Scientist: The target is a DUF600 family protein from Xanthocytophaga.

Target sequence: MDKLEQTILEINTFVRKDLWQDFKILAFEYGSLKIIGSIDLSSNYTIEITFIATSFMEINYTWMTDTSKDMLMLASDEENLYLNAKYQIEEGYTLFKIIPEFFEEQEDFGFFVAAKDISFKTEKVYHFPPKSDTDL

Starting minibinder: LLTFDSDDDAINFAFKMLFDFLDDNDDDDDEYVDLILSKNGRIRYHPGPANDDDDDYVDVDDDKITIRARK

Predicted starting complex, target first:
């Protein structure tokens, strides 16, 4: 199994451990897209995924994930052919597909990100420094 | 930039993405990007096709904001 497929497997394995996961875009910095996921995204995140050197994206700012299935995969050959031609995606980029919850129920065909590489880390990070209540 | 939470955040992110593209100095001339932000928080970002009409523009309609930027 190549490194890219191994990374995708590890991400999906982590995400599928929970009953649900919500995701959002964290940042686009130095040409790289970062997304974060959590059971309770309003207070913290537990996984950060970086699409290194992103040249294309079609993605919602926030979404819900069906953790009974893999949410991340390589785009199919058909999807690559179509999207590379339509959006002028340069050679050397990998097209990743993200499946949000309920994408089949509506016209949504999933999300796509073209990037040169992907990495991730898992750790619980609170958006705000710990306080158990308001500091008033 | 309104008071709504996810729409405001998506708009702010779109401008940061555009700023990052424009701030990159090590690239070819005549490179440009299209950025489309839809009302439901959908973002599309892609290289635009090269042609003689590649002026920067902003187009706003009821459902989306479209920005073309060239560095």
């Amino acid at each position: 199994m190549d490194k890219l497929e191994q990374t995708i497997l590890e991400i999906n394995t982590f995400v599928r451990k929970d009953l649900w996961q919500d995701f959002k875009i964290l940042a686009f910095e130095y040409g790289s897209l970062k997304i974060i996921g959590s059971i309770d995204l309003s207070s913290n995140y537990t996984i950060e995924i970086t699409f290194i050197a992103t040249s294309f994206m079609e993605i919602n700012y926030t979404w819900m994930t069906d953790t009974s299935k893999d949410m991340l995969m390589l785009a199919s050959d058909e999807e690559n052919l179509y999207l590379n031609a339509k959006y002028q995606i340069e050679e050397g980029y990998t097209l990743f597909k993200i499946i949000p919850e309920f994408f089949e129920e509506q016209e949504d065909f999933g999300f796509f990100v073209a990037a040169k590489d992907i990495s991730f880390k898992t750790e619980k990070v609170y958006h705000f420094p710990p306080k158990s209540d308001t500091d008033l | 930039l309104l008071t709504f939470d996810s729409d405001d955040d998506a708009i702010n992110f779109a401008f940061k993405m555009l700023f990052d593209f424009l701030d990159d100095n090590d690239d070819d001339d005549d490179e440009y990007v299209d950025l489309i932000l839809s009302k439901n928080g959908r973002i599309r970002y892609h290289p635009g096709p090269a042609n003689d009409d590649d002026d920067d523009y902003v187009d706003v309609d009821d459902d989306k904001i479209t920005i073309r930027a060239r560095k």

Colleague: All structures and binding outcomes here are computed, not measured.

Scientist: What does F13L/D24Y/H46N/P47V do to the binder?

Colleague: Computed binding goes up, making this the running best. Proline has no backbone NH to donate, and its replacement, V47, forms a backbone hydrogen bond with target S55, extending the pairing between binder and target strands. Y24 rests against target Y30 and G31, where aspartate has no lasting contact. N46 keeps histidine's packing and adds a hydrogen bond to the backbone of target Y87. The smaller L13 retains target I25 and Y61 but gives up A27 and F28. Any of these changes may contribute.

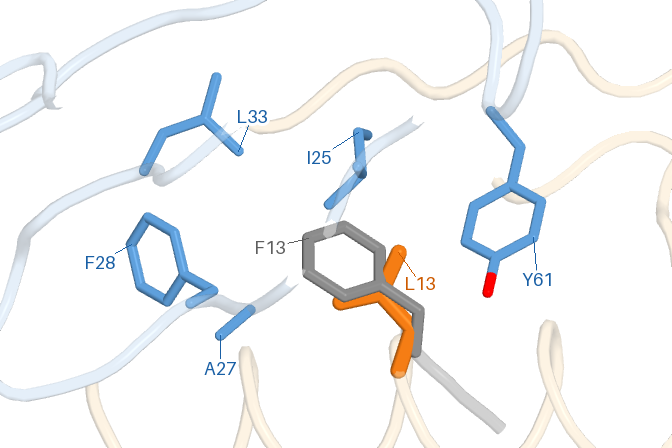
F13L, with the old side chain gray, the new one orange, and target I25, A27, F28 and Y61 blue. Dashes in these pictures mark polar contacts in a single prediction; only those that persist from model to model count as bonds in the text.

Scientist: And adding F4W/D5F/Y45F?

Colleague: That is expected to be a weaker binder, so it is dropped. W4 loses a faint contact with target Y61, while F5 gains one with target T62. F45 keeps tyrosine's contacts with target F28, S55 and M57. The missing hydroxyl might matter, but the contacts do not explain the decline.

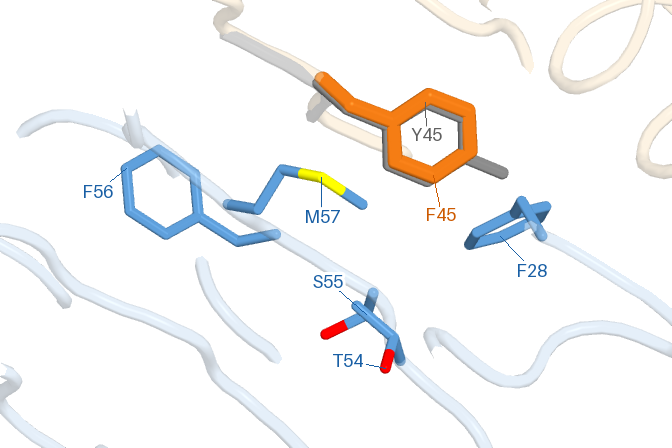
Y45F beside target F28, S55 and M57.

Scientist: How does L2Q/D20R/Y24N/R42M fare?

Colleague: Computed binding goes down, and the running best stands. The binder's D20 hydrogen-bonds to the backbone of target Y30 and G31, a job suited to a carboxylate, and arginine loses those bonds. N24 lets go of the same loop, Q2 leaves target T62, and M42 cannot keep the salt bridges to target E58 and D108. The cost may be shared.

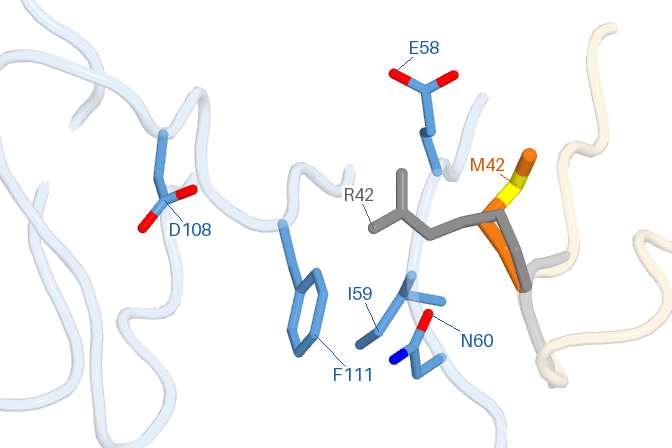
R42M with target E58, N60 and D108.

Scientist: What about L1M/L13F/R42S?

Colleague: Computed binding stays about level, so nothing is kept. M1 only grazes target T62, and F13 touches target I25 and Y61 as leucine does. S42 loses arginine's salt bridges, which suggests they are dispensable, at least in this combination.

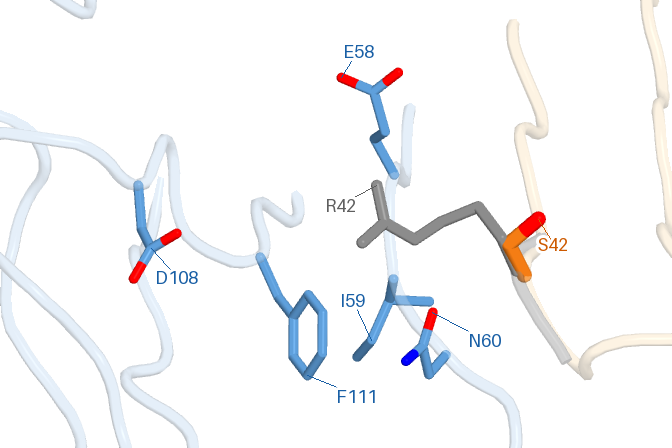
R42S near target E58, I59, N60 and D108.

Scientist: Where does S6A/D8P/E31R lead?

Colleague: To an expected stronger binder, which becomes the running best. The binder's E31 puts a negative charge near target E90, and arginine turns that repulsion into a salt bridge. This is a plausible cause, although A6 and P8, which make no stable target contact, could affect the start of the binder's helix.

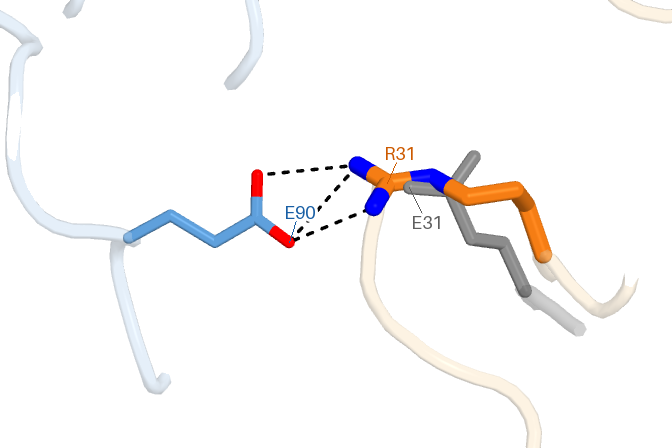
E31R beside target E90.

Scientist: Suppose the next step is Y32T/G48R.

Colleague: Computed binding goes up, and both changes carry forward. R48, on the binder's pairing strand, lies against target Q88, where glycine has no side chain to offer. Neighbouring N46 also gains packing against target Y87. Position 32 stays off the target either way, so the added contacts are the likelier explanation, though G48R is not tested alone.

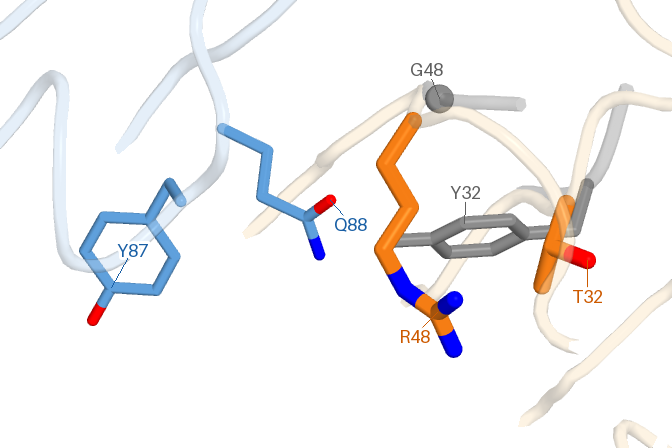
G48R and Y32T, with target Y87 and Q88.

Scientist: What happens with N51E/D55E?

Colleague: Computed binding is essentially unchanged, and the pair is left behind. Both sit in a binder loop, where E51 just brushes target Q88 and position 55 remains out of contact.

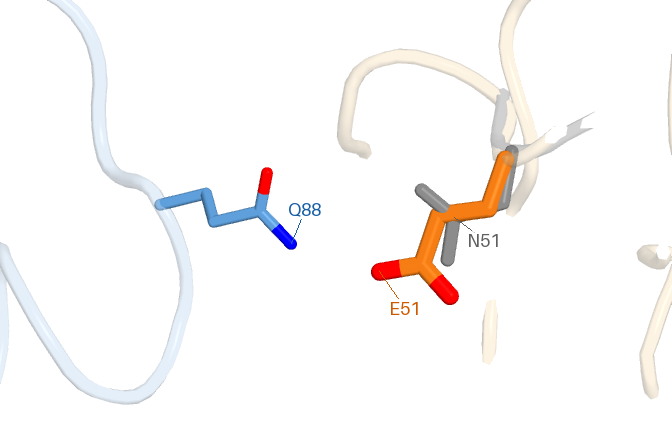
N51E near target Q88.

Scientist: And R42E/Y45E?

Colleague: This is expected to bind more weakly and is discarded. E42 replaces salt bridges to target E58 and D108 with a like charge beside E58. E45 keeps the backbone bond to target M57 but loses contact with target S55, and sets a carboxylate against the nonpolar side chains of target F28 and M57. Repulsion and the loss of aromatic packing could both hurt.

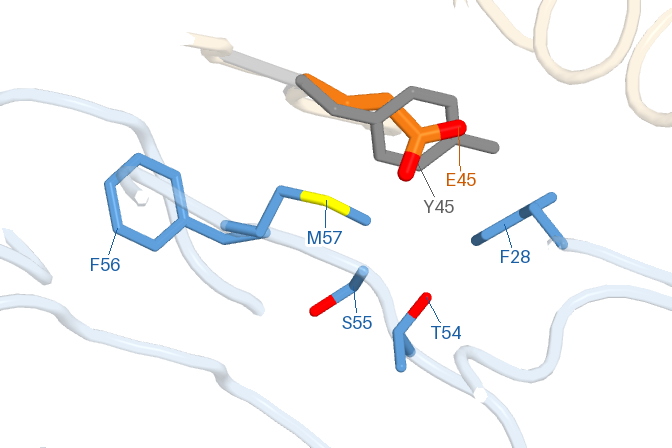
Y45E alongside target F28, S55 and M57.

Scientist: How about A10F/D20Q/Y45F/N46Y?

Colleague: Computed binding goes down sharply, so none is retained. Q20 loses the hydrogen bond to target G31, Y46 loses the one to target Y87, and F45 no longer touches target S55. F10 still meets target Y61, but brings a large ring where a methyl group fits. Lost hydrogen bonds and crowding may add up, though their effects cannot be separated.

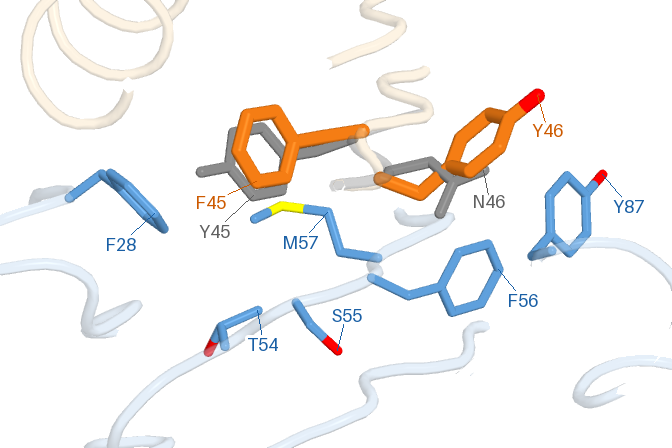
Y45F and N46Y among target F28, S55, F56, M57 and Y87.

Scientist: What comes of S38T/D56P/D62E?

Colleague: There is no clear shift in computed binding, and the running best remains. None of these positions engages the target before or after. The binder's I43 picks up contact with target M57, without evident benefit.

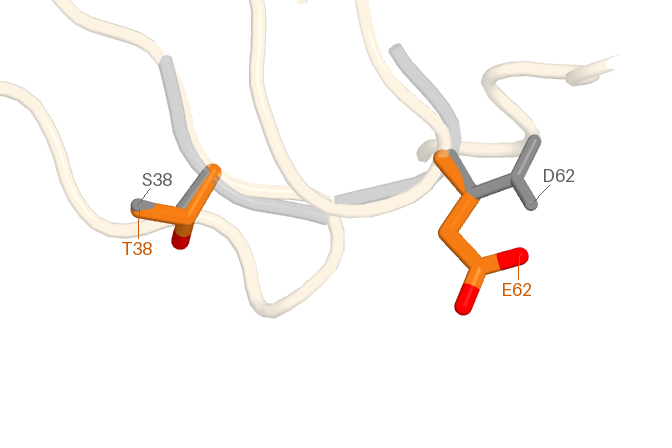
S38T and D62E, with no target residue close enough to draw.

Scientist: And F19D/D27G/D59R?

Colleague: Computed binding holds steady, and the changes are set aside. They alter size and charge considerably, but neither the old nor the new residues have a persistent target contact, which probably explains the indifference.

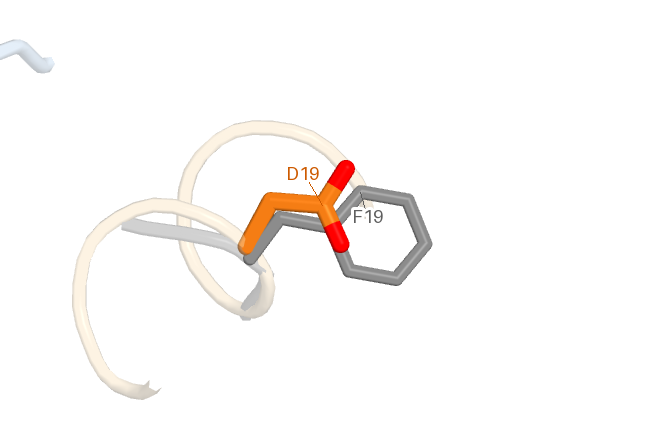
F19D, with no target residue near enough to show.

Scientist: What does R31A/Y45V give?

Colleague: An expected weaker binder, which is not adopted. A31 loses the salt bridge to target E90. V45 keeps its backbone bond and packing with target M57 but no longer reaches target F28 or S55. The binder's F21 now meets target F28 and T54, apparently without making up the difference.

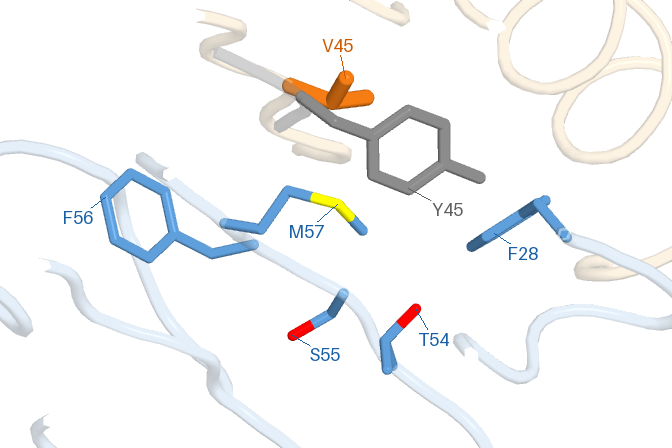
Y45V next to target F28, T54, S55 and M57.

Scientist: How does N40E/R44S compare?

Colleague: Computed binding is about the same, so the running best is retained. The binder's R44 forms a salt bridge with target E58 and a hydrogen bond with target Y87. Serine gives these up but hydrogen-bonds to E58, while binder I43 gains contact with target M57, perhaps compensating. Position 40 stays clear of the target.

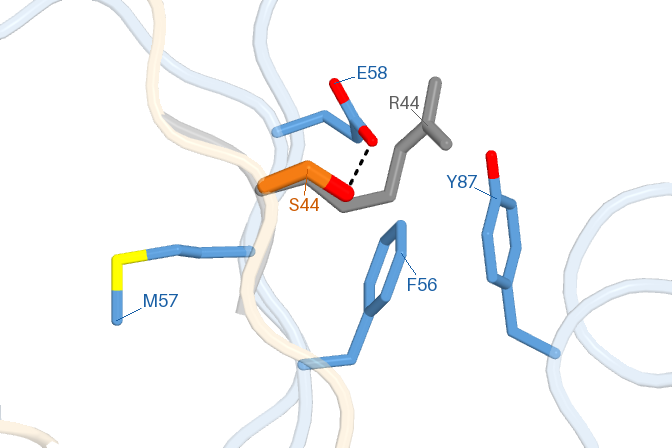
R44S with target E58 and Y87.

Scientist: What about R31L/R42N/V47T?

Colleague: Computed binding hardly moves, and these are not carried forward. Binder positions 31, 42 and 44 all lose their salt bridges. In exchange, N42 hydrogen-bonds to target N60, and T47 adds a bond to the backbone of target S55 while preserving the strand pairing. Either the new bonds compensate or those bridges matter little, which cautions against crediting R31 alone for the earlier gain.

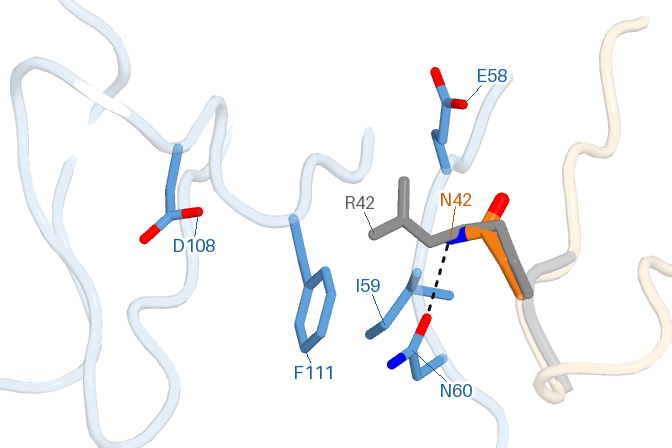
R42N near target E58, N60 and D108.

Scientist: And a step with D9A/A10D/R42S/I65V?

Colleague: Computed binding goes down, so the set is rejected. A9 and D10 both still touch target Y61, S42 loses the salt bridges, and V65 is off the interface. Binder D20 and R44 also lose packing against target E29 and E58, respectively. Since R42S is tolerated in an earlier step, suspicion falls on the changes beside Y61, especially a charge replacing the small, nonpolar A10.

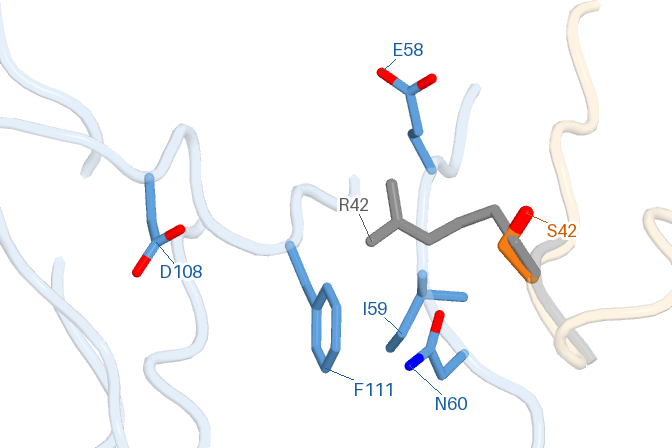
R42S beside target E58, D108 and F111.

Scientist: What is the result of T3P/R44S?

Colleague: Computed binding is much as before, and neither change is kept. Position 3 has no regular target partner. S44 again hydrogen-bonds to target E58 as binder I43 meets target M57, supporting the idea that arginine is optional here.

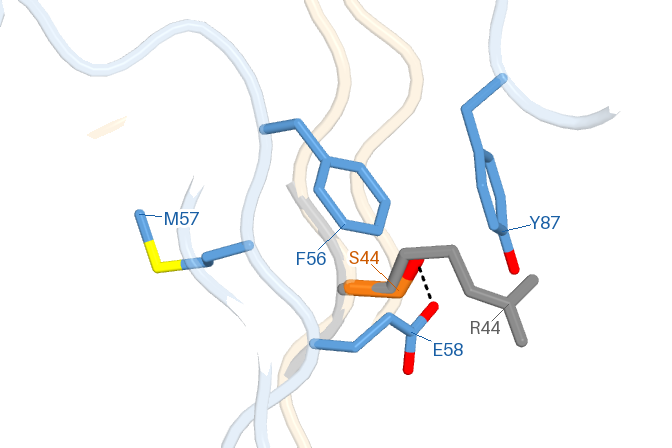
R44S alongside target M57, E58 and Y87.

Scientist: Which design is best overall?

Colleague: The one combining F13L/D24Y/H46N/P47V, S6A/D8P/E31R and Y32T/G48R. It is expected to be a far stronger binder than the start, and its interface is predicted with confidence.

Final sequence: LLTFDADPDAINLAFKMLFDFLDYNDDDDDRTVDLILSKNGRIRYNVRPANDDDDDYVDVDDDKITIRARK

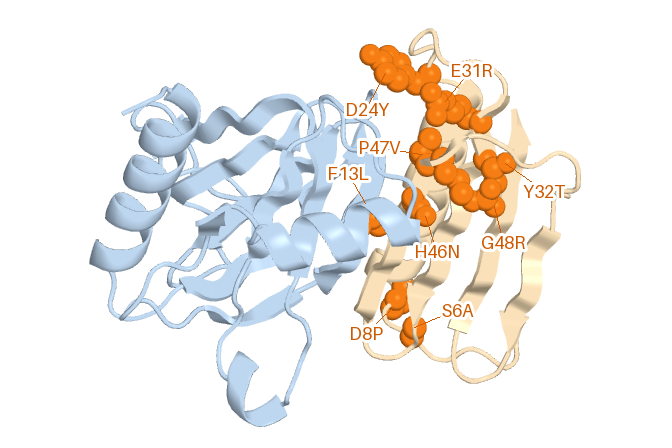
The final complex, with the target pale blue, the binder pale orange and side chains that differ from the start as orange spheres.

Scientist: So what does this target want from a binder?

Colleague: The predictions favor a strand that pairs with the target's, joining binder G41, I43, Y45 and V47 to the backbone of target Y61, I59, M57 and S55. Along it, they favor tyrosine at 45 against target F28 and M57, asparagine at 46 bonding to target Y87, a free backbone NH at 47, and arginine at 48 reaching target Q88.

From the binder's helix and the loop after it, they favor small A10 against target Y61, hydrophobic residues at 13 and 17, and D20 and Y24 holding the target's Y30 and G31 loop. Arginines at binder 31, 42 and 44 complement the acidic target surface, although each gives way to a neutral residue in some combination without a predicted loss.

They argue against acidic residues near target E58 or E90, bulk or charge at binder position 10, and replacing binder D20 or Y45. Every step that alters either of those two lowers computed binding, though always alongside other changes, so these preferences remain inferences.